User: What surface of the target does this minibinder cover? The target is a response regulatory domain-containing protein from Deinococcus.

Target sequence: MNIPNPKVLVIEDDGTVRRMLVRFLRLNRYLVKDATDFEEAMQAIEEDQCFDVILLDVNFPGGGGLELLPHLKQKCSDATVIVVSATEDLNVVSQLMEDGAADFVAKPFDVTQLLEHIERHLHAHS

Starting binder: MSISERVKGLSKEERKKEYREFIPIQLSFATEFIKRIIELIKNPGPGASEEIRELIEDVQIIIKAVLPSIKEILQ

A model of the two together, with the target as the first chain:
């Protein structure tokens, strides 16, 4: 039996970063859906019922990225949520991990570093 | 939201901080797309020509987004 390609939700407000991240992940054989904000992320989860990995960029205009994580875990409890953030504040990182983030990636990142973080969590299941 | 929209209203130093985050991320994408183009030239398969064209277009988009950001940092 073949294992289906992992599904990834990318939550990122910057259009160019989001476009290229989607392109890069699809080159690496992931099934990818993207969202620019909380409303689109919730809609994607309702339509697809969940994802294997959620990449959450918490640096939204107007704030609120940190507040998304509990909602994501409530709707997609089995998803691996990887938080992407410009902050290195240990209190913020600690709070994210307590709220159910599986991993944290600091910006700026090299895209291959990001891929390694994703694969680490997915390879534990294959 | 584009990088130009994200930096609207920010101070000069805040804009530079955003660009220093943005530029390396974008260049890492371009590097991987170029590596993929090279691999497709070495081992073409069905659809390689179309995939190469799409990757070139994405690299062009990256350059267009990055170039003004670099000019802002150099001011």
């Amino acid at each position: 039996m073949n294992i289906p390609n992992p599904k990834v939700l990318v939550i990122e407000d910057d259009g160019t970063v989001r476009r290229m991240l989607v392109r890069f992940l699809r080159l690496n054989r992931y099934l990818v859906k993207d969202a620019t904000d909380f409303e689109e992320a919730m809609q994607a989860i309702e339509e697809d019922q969940c994802f294997d990995v959620i990449l959450l960029d918490v640096n939204f205009p107007g704030g609120g990225g940190l507040e998304l994580l509990p909602h994501l875990k409530q709707k997609c409890s089995d998803a691996t949520v990887i938080v992407v953030s410009a902050t290195e504040d240990l209190n913020v990182v600690s709070q994210l991990m307590e709220d159910g983030a599986a991993d944290f990636v600091a910006k700026p990142f090299d895209v291959t570093q990001l891929l390694e973080h994703i694969e680490r969590h997915l390879h534990a299941h294959s | 939201m584009s990088i130009s929209e994200r930096v609207k209203g920010l101070s000069k130093e805040e804009r530079k901080k955003e660009y220093r985050e943005f530029i390396p991320i974008q260049l890492s994408f371009a590097t991987e797309f170029i590596k993929r183009i090279i691999e497709l030239i070495k081992n073409p398969g069905p659809g390689a020509s179309e995939e190469i064209r799409e990757l070139i277009e994405d690299v062009q988009i990256i350059i267009k987004a990055v170039l003004p950001s670099i000019k802002e940092i150099l001011q």

Reply: It covers a hydrophobic helical face of the target, formed by V17, M20, L21, F24 and L27 and edged by R19 and R23. It also reaches the acidic loop at D13 and D14 and the stretch from K107 to T112. All structures and effects on binding here are computed from a model's assessment of the interface, not measured.

User: What does F29V do to the binder?

Reply: F29, on the binder's second helix, nestles among the target's M20, L21, F24 and V111. With valine, predicted affinity is lower than for the starting design. Only M20 and V111 remain within its reach, so the ring probably fills space that valine leaves empty.

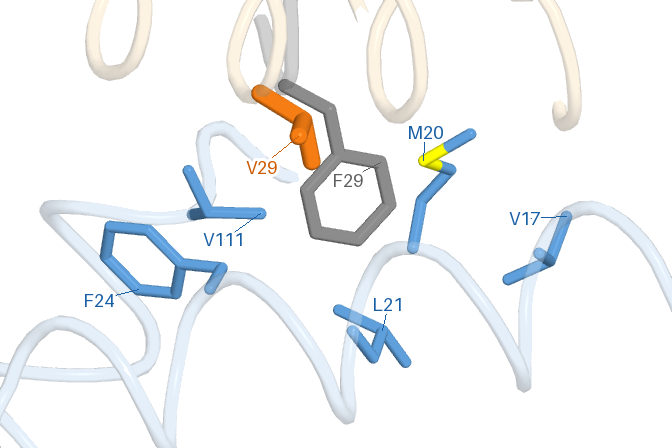
F29V, with the old side chain gray, the new one orange, and target residues including M20, L21, F24 and V111 blue. Here and below, any dashes link polar atoms that lie close in one sampled model; the text counts only contacts that most of the models share.

User: And E54F?

Reply: E54, on the third helix, forms a salt bridge with the target's R23. Predicted affinity is about the same, and the mutation is not kept. Phenylalanine only grazes R23, suggesting that this bridge adds little.

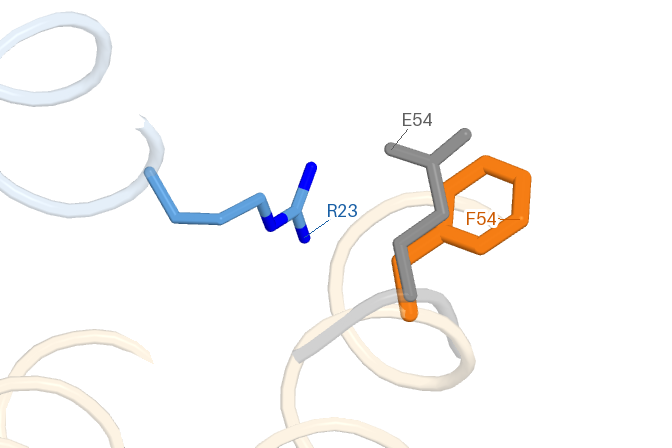
E54F beside the target's R23.

User: What happens with F22G?

Reply: F22, on the second helix, rests against the target's V17. This design has lower predicted affinity. Glycine makes no lasting contact, and it may also loosen the helix.

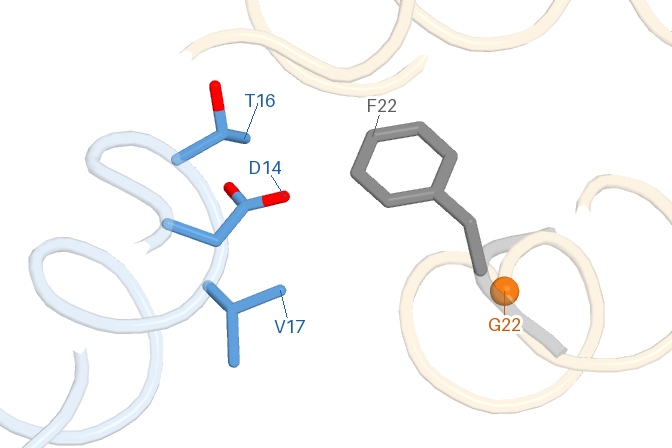
F22G with the target's D14, T16 and V17.

User: How about D58N?

Reply: D58, on the third helix, pairs with the target's R19 and R23 and lies against M20. Predicted affinity comes out lower. Asparagine still meets M20, but the salt bridges go, as does the contact between binder I61 and R19. Since size hardly changes, the missing charge is the likely cause.

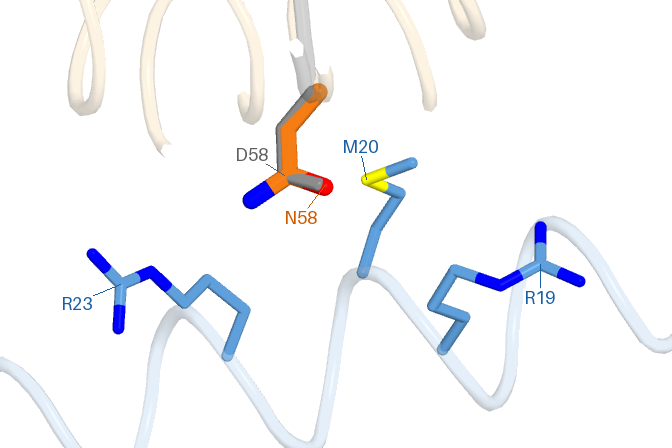
D58N with the target's R19, M20 and R23.

User: What does S28L do?

Reply: S28, on the second helix, touches the target's D110 and V111 and hydrogen-bonds to the V111 backbone. Predicted affinity is far lower. Leucine merely brushes the target's F109 and D110, and binder E32 loses touch with target T112. The spot seems to need a small side chain that can bond to the backbone.

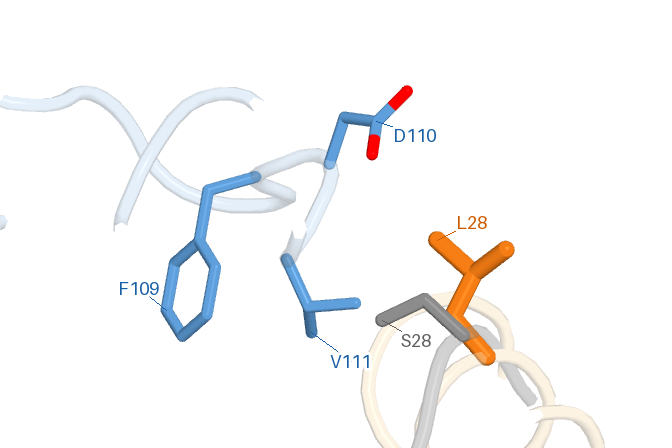
S28L with the target's F109, D110 and V111.

User: And I25A?

Reply: I25, on the second helix, lies along the target's K107, P108 and F109. Predicted affinity is essentially unchanged, so isoleucine stays. Alanine still reaches P108 and F109. Elsewhere, binder E57 gains a salt bridge to target R19, while binder M1, R6 and P24 lose contacts. Bulk at position 25 appears dispensable, though these shifts may offset each other.

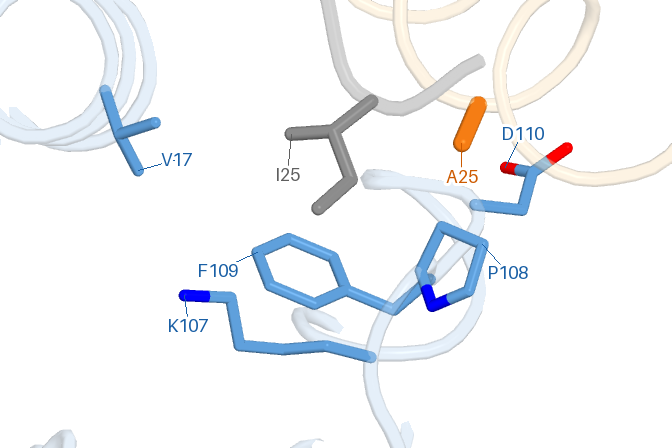
I25A with target residues including K107, P108 and F109.

User: What about I25R?

Reply: Replacing that same loop-facing isoleucine with arginine gives lower predicted affinity. Arginine touches the target's V17 and F109 but brings a positive charge near K107. Repulsion could explain why it costs more than alanine.

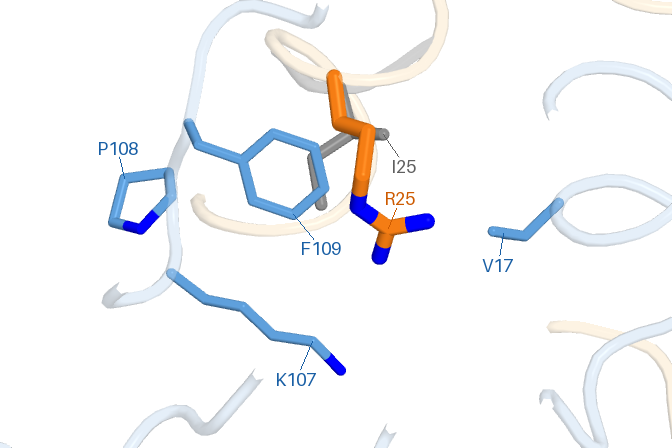
I25R with the target's V17, K107, P108 and F109.

User: How does F22L fare?

Reply: Leucine replaces the ring that rests on the target's V17, and predicted affinity is lower. It only skims D14 and V17 on the target, so being hydrophobic is apparently not enough without a suitable shape.

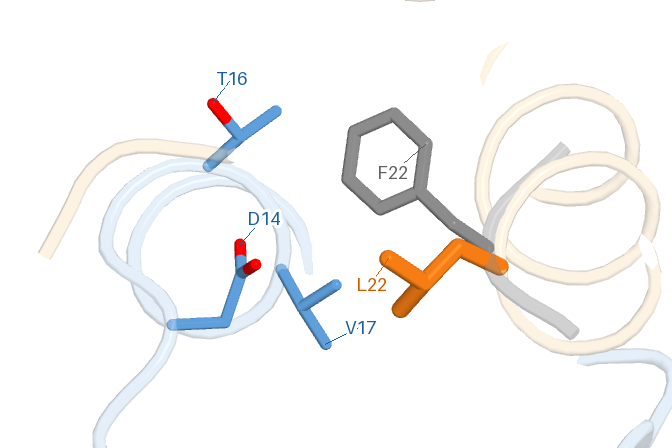
F22L with the target's D14, T16 and V17.

User: And F22R?

Reply: Here the ring against the target's V17 gives way to a long, charged chain. Predicted affinity is again lower. Arginine forms a salt bridge with target D14 but leaves V17, and binder I61 loses target R19. The new bridge seemingly cannot make up for the ring's fit.

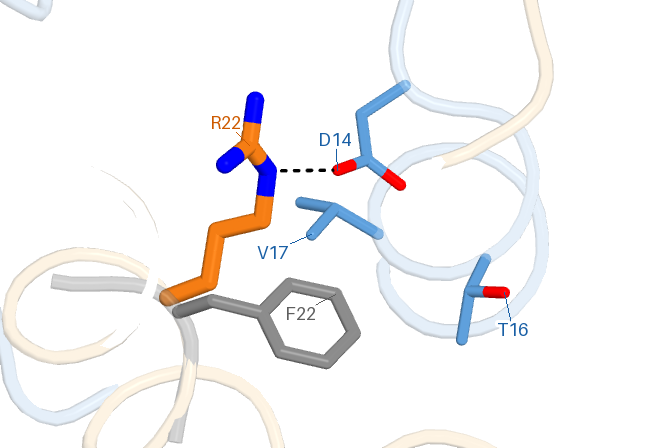
F22R with the target's D14, T16 and V17.

User: What does L55M change?

Reply: L55, on the third helix, leans on the target's R23. Predicted affinity holds roughly level, and leucine stays. Methionine touches target L27 instead, plausibly an even trade.

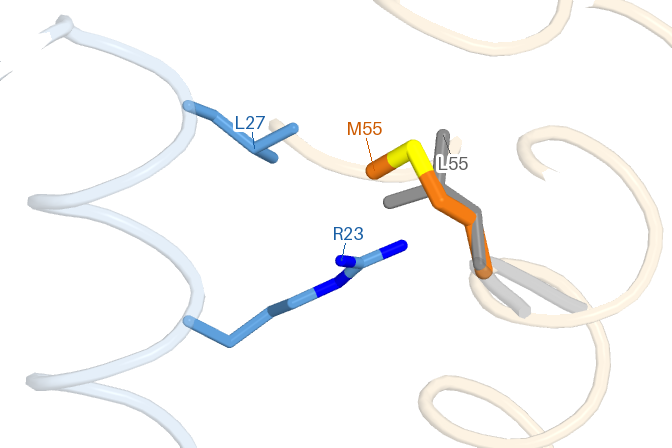
L55M with the target's R23 and L27.

User: What about Q26W?

Reply: Q26, on the second helix, has only glancing contact with the target's T16, V17 and M20. Tryptophan gives lower predicted affinity. It does settle against T16 and V17, so the contacts do not explain the result. Its large ring may be awkward to accommodate.

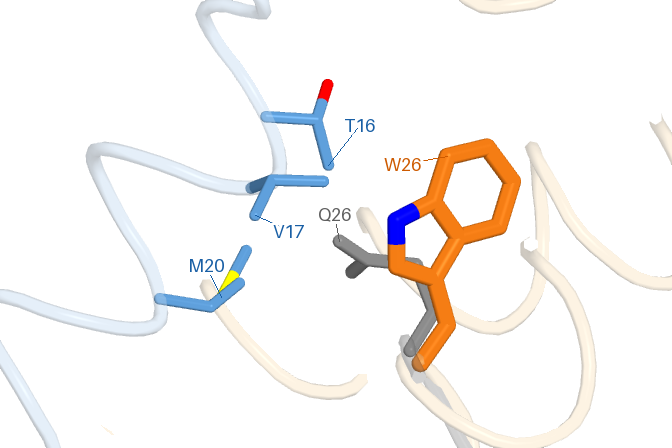
Q26W with the target's T16, V17 and M20.

User: And D58R?

Reply: This reverses the charge that pairs with the target's R19 and R23. Predicted affinity is much lower. The binder can no longer be placed reliably, so no new contacts can be described. Repulsion between arginines is a reasonable guess, consistent with the milder cost of neutral asparagine.

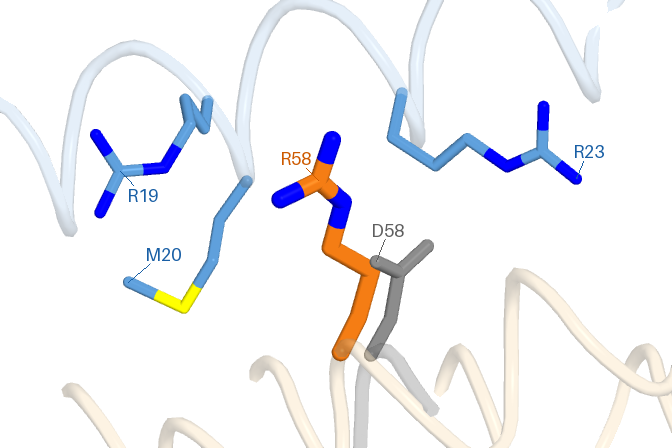
D58R with the target's R19, M20 and R23.

User: What happens with R6L?

Reply: R6, on the first helix, makes a salt bridge to the target's D14. The mutation leaves predicted affinity lower. Leucine has just a faint contact with target P61 and presumably lacks the charge that suits the acidic loop.

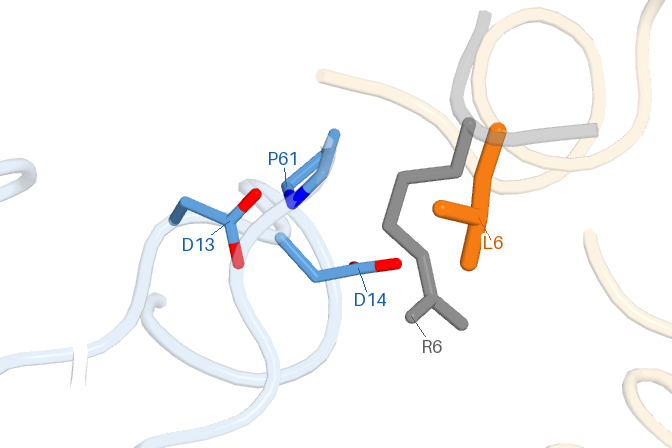
R6L with the target's D13, D14 and P61.

User: How about M1R?

Reply: M1, in the binder's opening loop, touches the target's P61, and its backbone hydrogen-bonds to the backbone of D13 and G15. Predicted affinity is higher, making this the best design so far, and M1R is carried forward. Arginine preserves those contacts and adds a salt bridge with D13, while binder R6 now also rests against target D14. Better charge matching with the loop is the likely benefit.

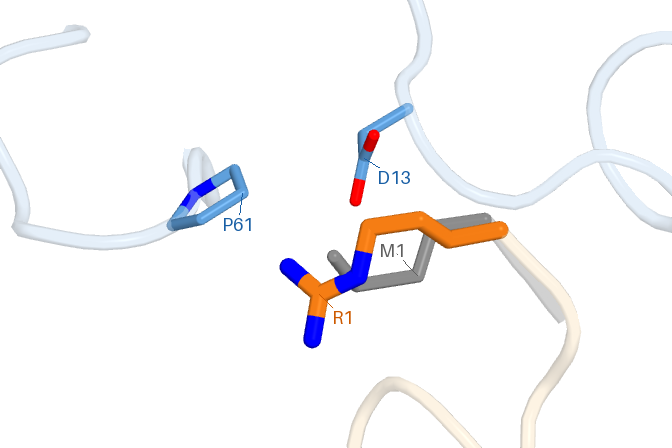
M1R with the target's D13 and P61.

User: What does S4A do on that background?

Reply: S4, on the first helix, has no consistent contact with the target. Predicted affinity is comparable to that of the best design so far, so serine stays. Alanine makes no regular contact either, which probably explains the indifference.

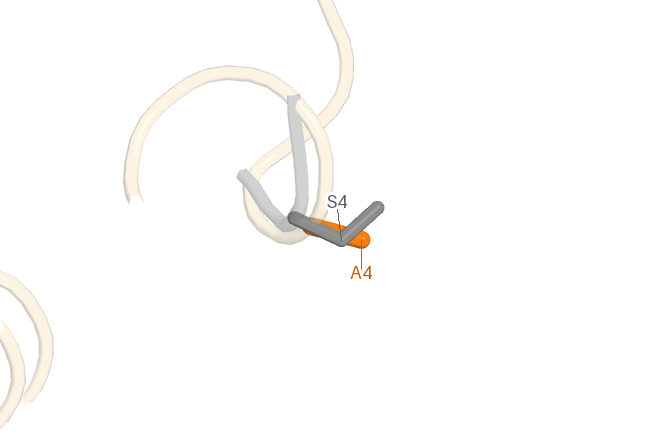
S4A, with no target residue near enough to draw.

User: And Q26L?

Reply: In the best design so far, Q26 touches the target's T16. With leucine, predicted affinity is higher, and the mutation is carried forward alongside M1R. Leucine lies against both T16 and V17, although binder S28 loses its packing against target V111. Tryptophan reaches the same residues, so leucine's advantage may lie in offering hydrophobic surface at a more modest size.

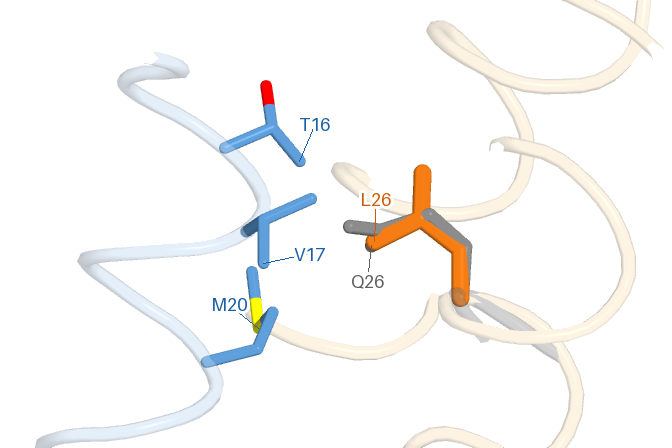
Q26L with the target's T16, V17 and M20.

User: What about F22H?

Reply: F22 now sits against the target's D14 and V17. Predicted affinity hardly moves, and phenylalanine is retained. Histidine exchanges that packing for a hydrogen bond to D14. A flat ring may be what this position prefers, though glycine, leucine and arginine are compared on a different background.

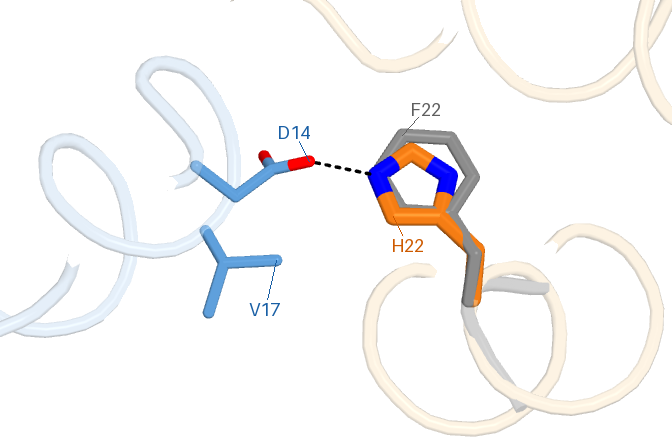
F22H with the target's D14 and V17.

User: And R6H?

Reply: In the best design so far, R6 lies against the target's D14 and forms a salt bridge with it. Predicted affinity is far lower with histidine. It scarcely reaches target D13, and binder R1 loses its backbone hydrogen bond and packing with D13 too. As with leucine, losing the long, positive side chain probably undermines the fit to the loop.

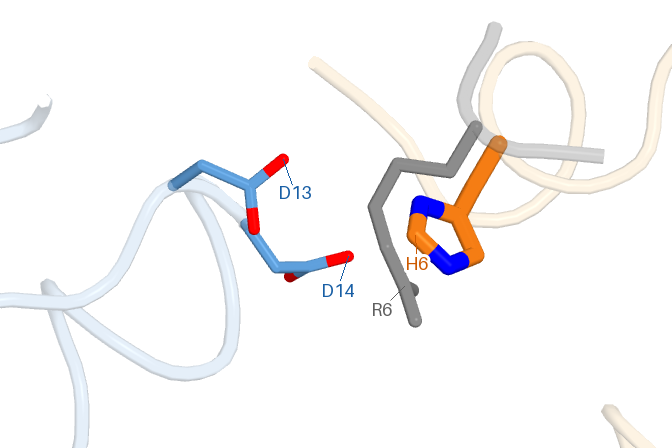
R6H with the target's D13 and D14.

User: Which design is best overall?

Reply: The one carrying M1R and Q26L. Its predicted affinity is far higher than the starting design's, and its interface is modelled with confidence.

Its sequence is: RSISERVKGLSKEERKKEYREFIPILLSFATEFIKRIIELIKNPGPGASEEIRELIEDVQIIIKAVLPSIKEILQ

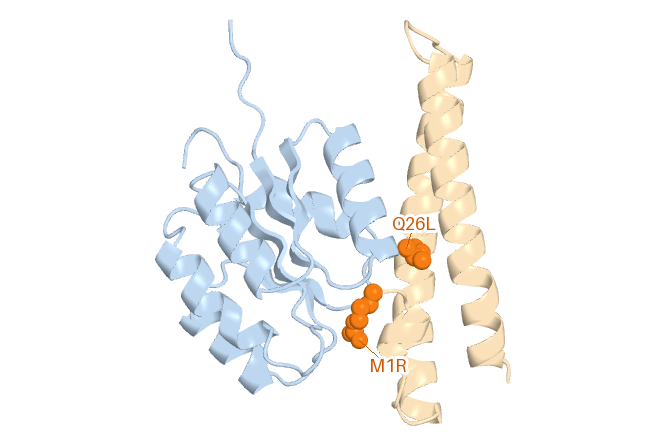
The whole final complex, with the target pale blue, the binder pale orange, and the side chains from M1R and Q26L as orange spheres.

User: So what does this target want from a binder?

Reply: The predictions favor a hydrophobic center with matched charges on either side. In the center, they favor a large ring at binder position 29 against the target's M20, L21, F24 and V111, a medium hydrophobic side chain at 26 against T16 and V17, and phenylalanine or histidine at 22. Binder F33, I61 and I62 also cover target M20, but no mutation tests them.

Around that center, they favor arginines at binder positions 1 and 6 facing the target's D13 and D14, aspartate at 58 facing R19 and R23, and serine at 28 bonding to the V111 backbone. Positions 4, 25, 54 and 55 appear more forgiving.

They disfavor positive charge at 25 or 58, neutralizing 58, replacing the arginine at 6, removing the ring at 22 or 29, and excess bulk, such as tryptophan at 26 or leucine at 28.